The starting design is a 116-residue nanobody modelled against an HPF/RaiA family ribosome-associated protein from a Candidatus Woesearchaeota archaeon, and it sits mainly along one target helix. All structures and binding effects described here are computed, and none has been measured.

Target sequence: MDTIQYVGTDKLSADELTVAKAVCSSYYGKLEREVKKITQLIVHIKPQSKGGNRKRYQVIARLHTPRKIFESDVLEWDLSKAVHTALEDIKKEIQHRCHTDGNKC

Starting nanobody: EVQLQASGGGLVQAGGSLRLSCAASRSISNVLAAGWYRQAPGKQRELVASIYLNGEIDYPDSVKGRFAISRDNAENTVYLQMNSLKPEDTAVYYCNTMWSPTRSFWGQGTQVTVSS

Residues are numbered sequentially along each chain, not by an antibody scheme. The binder's CDR2 runs along target Thr18 to Ser26, with Leu32 of CDR1 beside it, while Pro101 of CDR3 touches target Val23 and Ser80. Each variant is built on the best design so far and compared with it.

What happens with Y52D, which replaces a CDR2 tyrosine lying against target Thr18, Lys21 and Ala22?

Prediction: Affinity is expected to fall sharply, and the starting design stays. No reliable pose emerges, probably because a short, charged aspartate cannot cover the helix as the ring does.

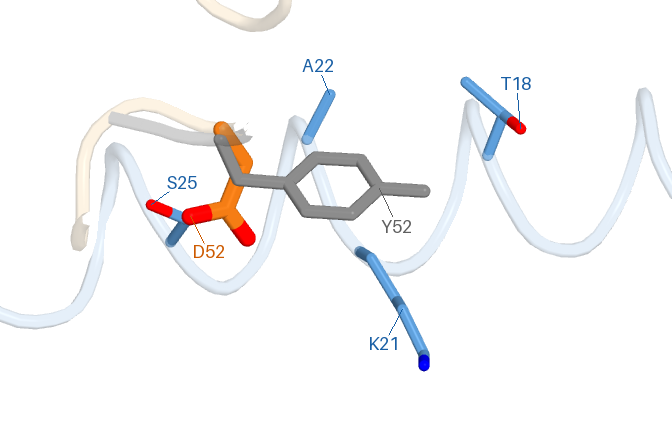
Y52D overlaid on the earlier pose near Thr18, Lys21, Ala22 and Ser25, with the old side chain gray, the new one orange and target residues blue. In every panel, a dashed line is a polar contact in that particular model; the discussion ignores those that don't recur across predictions.

What about N30G, at a CDR1 asparagine with no lasting target contact?

Prediction: Computed affinity is about the same, and the mutation is not kept. Glycine makes no steady contact either.

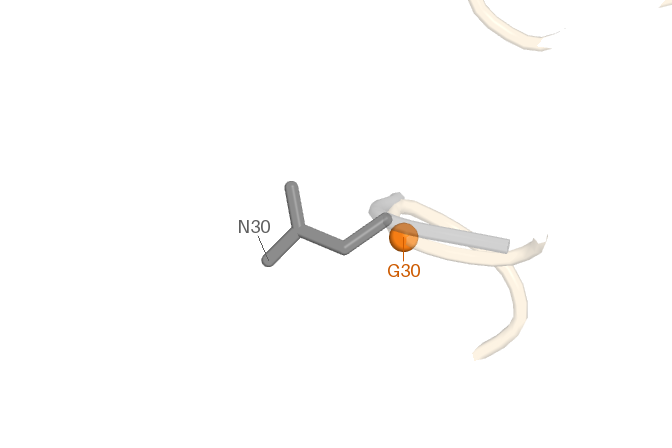
N30G, with no target residue close enough to draw.

How do L32Q and D58V fare together, when Leu32 rests on target Ala22 and Ser26, and Asp58 forms a salt bridge with target Lys21?

Prediction: The pair brings a large predicted loss and is dropped. The binder has no dependable placement. A more polar residue 32, the missing charge at 58, or both could be responsible.

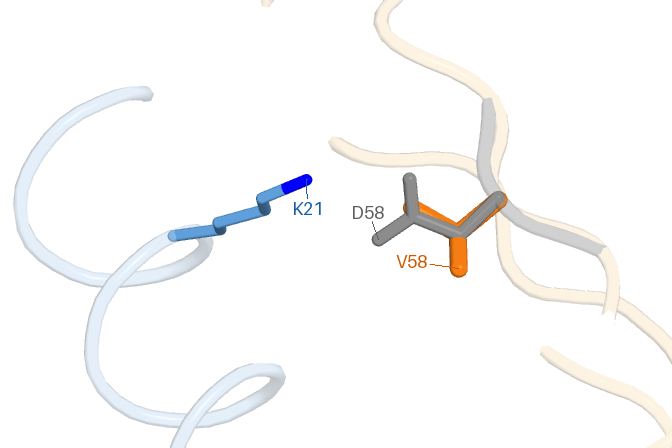
D58V superimposed on the earlier pose beside Lys21.

What does L53Q do, where the CDR2 leucine touches target Ser26 and has a backbone hydrogen bond to target Ser25?

Prediction: It is expected to enhance affinity, and this variant becomes the best design so far. Gln53 keeps both contacts, so they do not explain the gain, though a polar amide may suit these serines better.

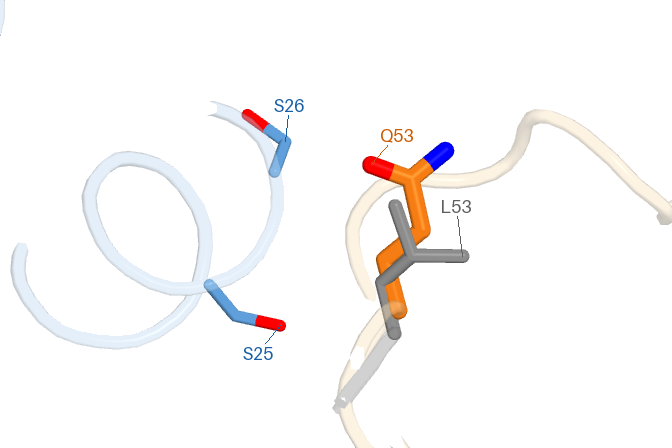
L53Q next to Ser25 and Ser26.

And Y52E, which puts glutamate where the ring meets target Thr18, Lys21 and Ala22?

Prediction: Predicted affinity falls steeply, so Tyr52 stays. The pose is uncertain, suggesting that a possible charge pair with Lys21 cannot replace the ring's packing.

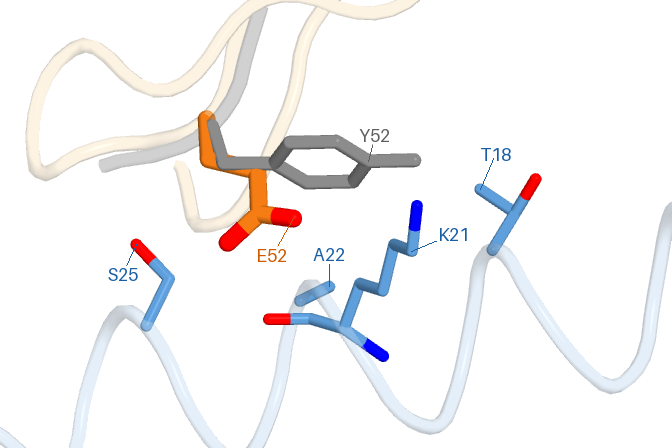
Y52E laid onto the earlier pose by Thr18, Lys21, Ala22 and Ser25.

How does Y52V compare, with valine facing those same three target residues?

Prediction: It is computed to be strongly unfavorable and is discarded. Val52 touches Lys21 and Ala22 but misses Thr18. Binder Leu47 and Ser50 pick up target Ala14 and Thr18, while Gln53 and Asn54 lose their backbone bonds to Ser25. The smaller side chain seems to let the binder shift.

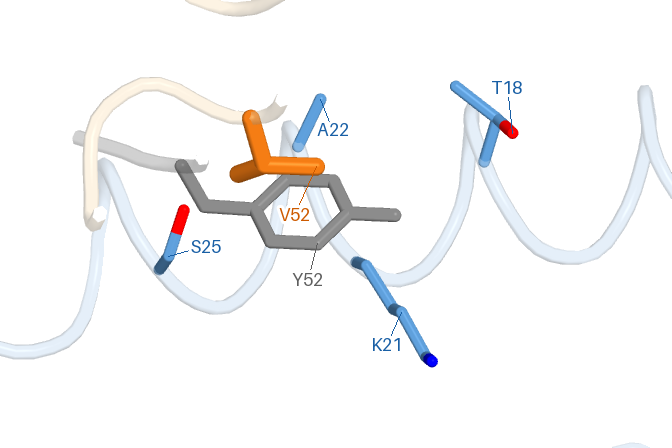
Y52V with Thr18, Lys21, Ala22 and Ser25.

What follows from N54S, at a CDR2 asparagine that both packs against and hydrogen-bonds to target Ser25?

Prediction: The mutation is expected to reduce affinity, and Asn54 is retained. Serine keeps the hydrogen bonds but loses the packing. Binder Pro101 gains contact with target Val23 and binder Glu56 no longer sits near the like-charged target Asp2, yet the lost packing apparently matters more.

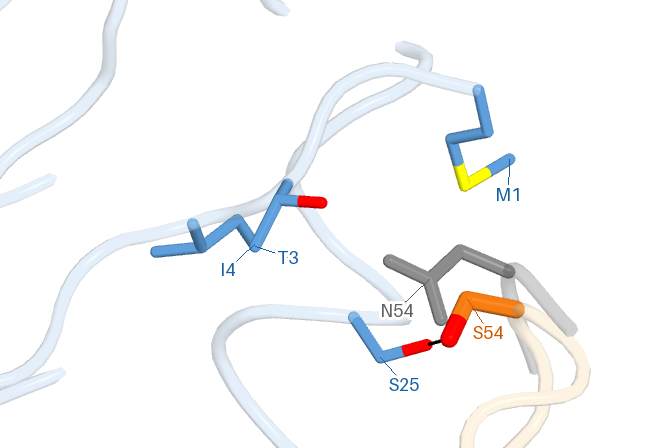
N54S near Met1, Thr3, Ile4 and Ser25.

What comes of pairing L32M, at the leucine on target Ala22 and Ser26, with T102D, at a CDR3 threonine without steady contact?

Prediction: Predicted affinity rises, and both mutations are carried forward. Met32 keeps the old contacts and adds target Val23, while Asp102 has no stable partner. Methionine's longer, flexible chain is a plausible cause, but neither mutation is tested alone.

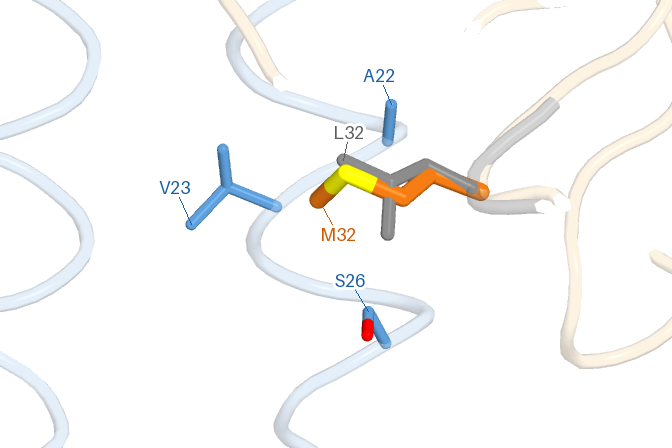
L32M against Ala22, Val23 and Ser26.

What if M32V replaces the methionine on target Ala22, Val23 and Ser26, while D58L replaces the partner of target Lys21?

Prediction: A large loss is predicted, and neither is kept. No convincing pose is found. Valine has less reach and leucine cannot form a salt bridge, but their effects cannot be separated.

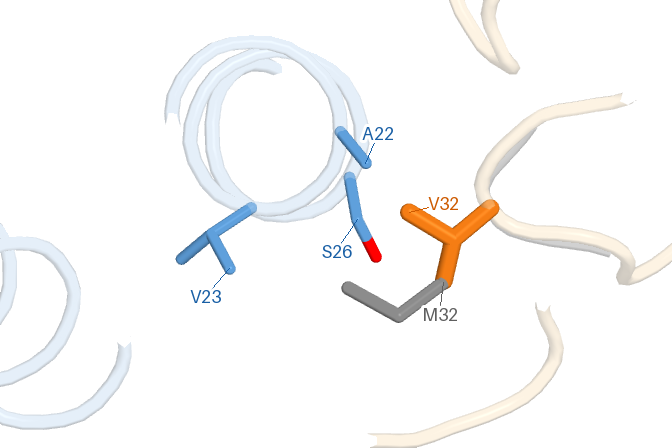
M32V overlaid on the earlier pose with Ala22, Val23 and Ser26.

What is the effect of Y52G, which removes the side chain covering target Thr18, Lys21 and Ala22?

Prediction: Expected affinity drops greatly, and the tyrosine remains. The complex cannot be placed with confidence, probably because glycine leaves this patch uncovered.

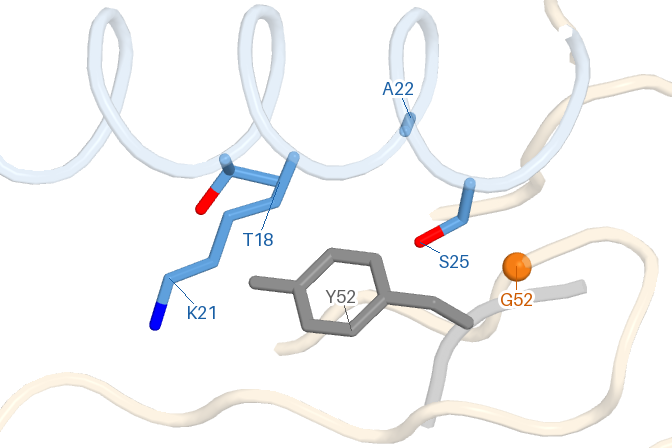
Y52G beside Thr18, Lys21, Ala22 and Ser25.

How does N30G fare in the current design, where Asn30 still lacks a steady contact?

Prediction: Predicted affinity is essentially unchanged, so Asn30 stays. Gly30 also finds no partner, consistent with a position outside the interface.

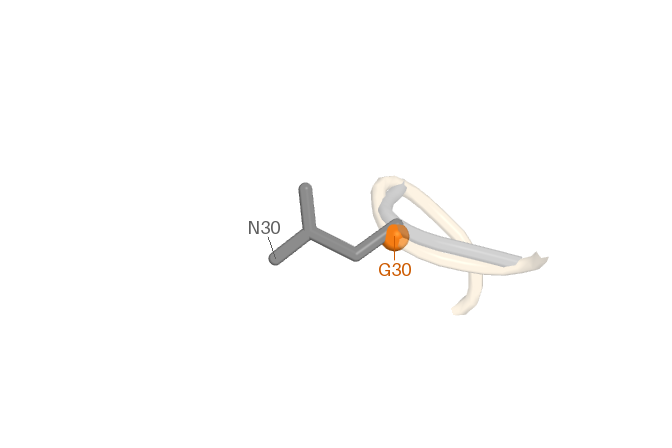
N30G, with no target residue within drawing range.

What about A33L with M98E, when Ala33 of CDR1 only grazes target Ala22 and Met98 of CDR3 rests on target Val19?

Prediction: The combination is computed to be highly unfavorable and is set aside. It yields no trustworthy pose. Leucine may crowd the helix, or glutamate may bury a charge against valine.

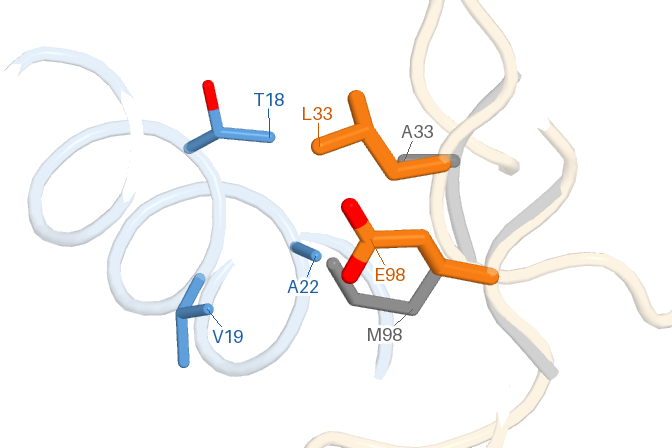
M98E and A33L placed on the earlier pose near Thr18, Val19 and Ala22.

How do Y52L and N54V work together, replacing the ring on target Thr18, Lys21 and Ala22 and the amide bonded to target Ser25?

Prediction: They are expected to reduce affinity greatly and are not adopted. Leu52 misses Thr18, Val54 touches Ser25 without hydrogen bonds, and Gln53 loses Ser25 and Ser26. Binder Tyr37 and Leu47 meet target Asp15 and Ala14. This resembles the shift with Y52V, although N54V may contribute.

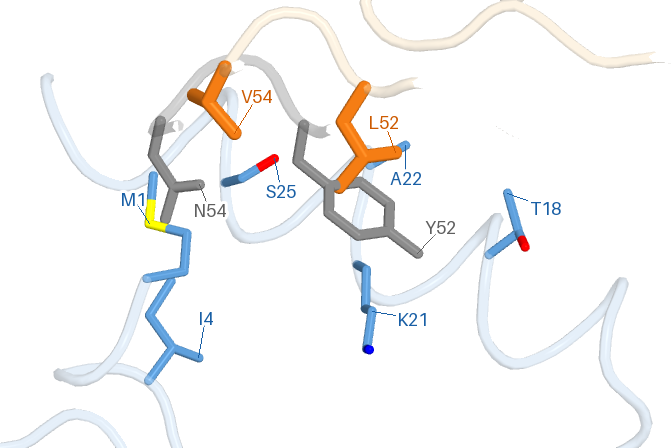
Y52L and N54V among Met1, Ile4, Thr18, Lys21, Ala22 and Ser25.

What does P101I do to the CDR3 position touching target Ser80?

Prediction: Predicted affinity falls, and proline stays. Ile101 still touches Ser80, and binder Ala33 gains packing on target Ala22. The contacts do not account for the loss; proline's rigidity may help shape the loop.

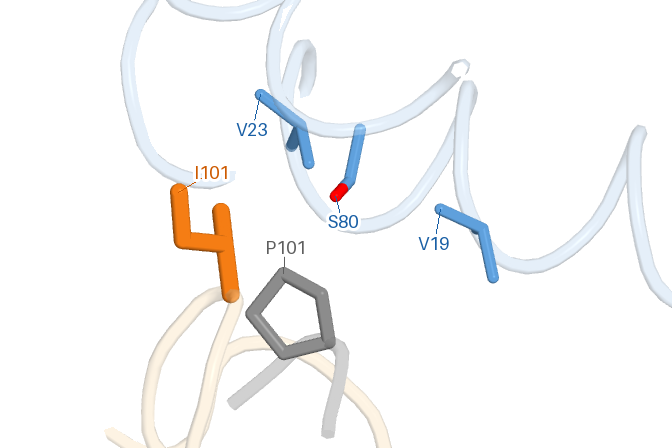
P101I with Val19, Val23 and Ser80.

And Y52R, which offers arginine to target Thr18, Lys21 and Ala22 in place of tyrosine?

Prediction: The result is a large predicted loss, leaving Tyr52 in place. No clear pose forms. Arginine is large but probably lacks the ring's fit, and it brings positive charge near Lys21.

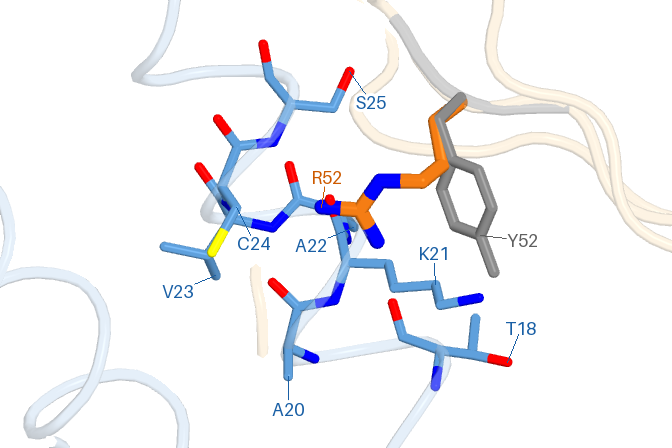
Y52R superimposed on the earlier pose by Thr18 and Ala20 through Ser25.

What happens when M98F puts a ring in place of the methionine on target Val19?

Prediction: Computed affinity falls sharply, so Met98 is kept. Phe98 trades Val19 for target Ala22 and Val23. Binder Ala33 gains Ala22, and Pro101 gains a backbone hydrogen bond to target Ser80 and contact with target His84. These additions leave the loss unexplained, though a rigid ring may fit poorly here.

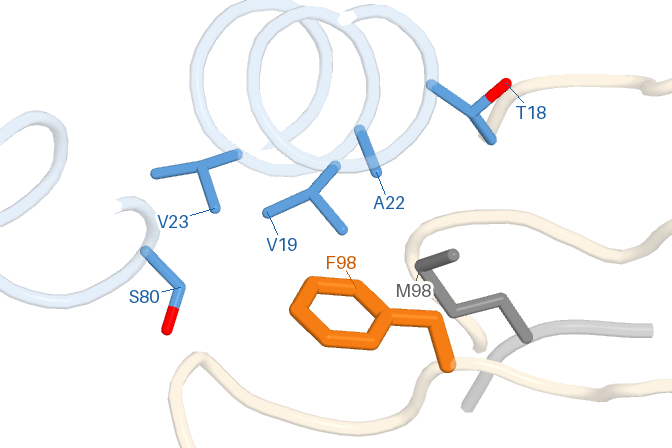
M98F near Thr18, Val19, Ala22, Val23 and Ser80.

What about N54L, which exchanges the asparagine hydrogen-bonded to target Ser25 for leucine?

Prediction: A gain is predicted, and the mutation is kept. Leu54 retains the backbone bond and packing with Ser25 and also reaches target Thr3, Ile4 and Tyr28. This broader, largely nonpolar contact seems to outweigh losing the side-chain hydrogen bond and the bond from Gln53 to target Ser26.

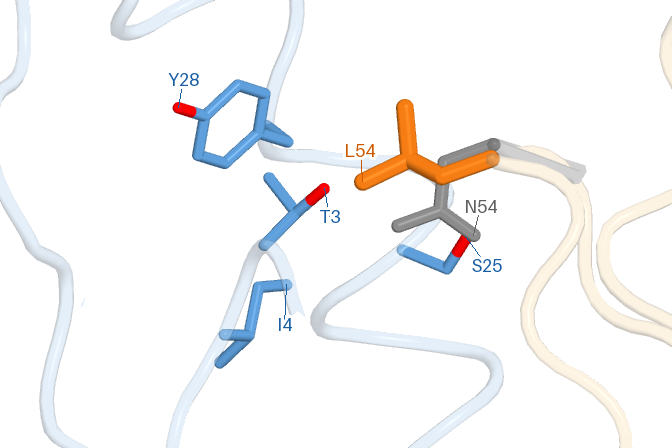
N54L with Thr3, Ile4, Ser25 and Tyr28.

The overall best design carries L32M, L53Q, N54L and T102D. Its predicted affinity is far above that of the start, and its interface is modelled with confidence.

Final nanobody: EVQLQASGGGLVQAGGSLRLSCAASRSISNVMAAGWYRQAPGKQRELVASIYQLGEIDYPDSVKGRFAISRDNAENTVYLQMNSLKPEDTAVYYCNTMWSPDRSFWGQGTQVTVSS

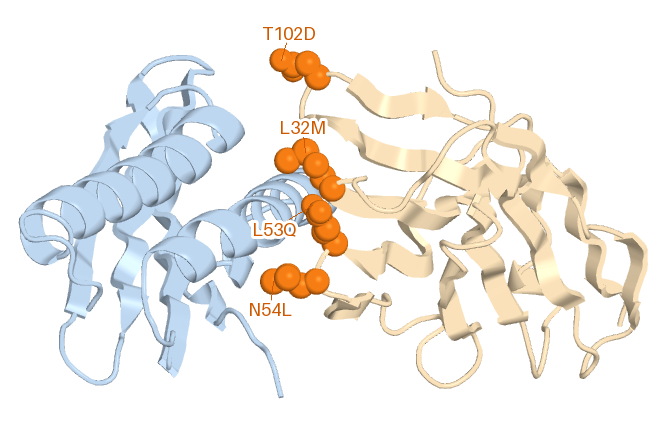
The final complex, with the target pale blue, the binder pale orange and side chains that differ from the start as orange spheres.

For this target, the predictions favor a binder that covers the helix from Thr18 to Ser26. Binder position 52 needs tyrosine's broad ring over Thr18, Lys21 and Ala22, since every small, aliphatic or charged replacement tried brings a large predicted loss. Gln53 and Leu54 hold target Ser25 through backbone hydrogen bonds, with a polar side chain favored at 53 and, at 54, a nonpolar one long enough to reach target Thr3, Ile4 and Tyr28.

The favored design also has a flexible methionine at 32 across target Ala22, Val23 and Ser26, and an acidic Asp58 against target Lys21, though both positions are changed only in paired mutations. In CDR3, the predictions favor keeping Pro101 on target Ser80 and Met98, while position 30 matters little. They argue against shrinking residue 54 to serine, placing phenylalanine at 98, or combining a bulkier residue 33 with a charge at 98.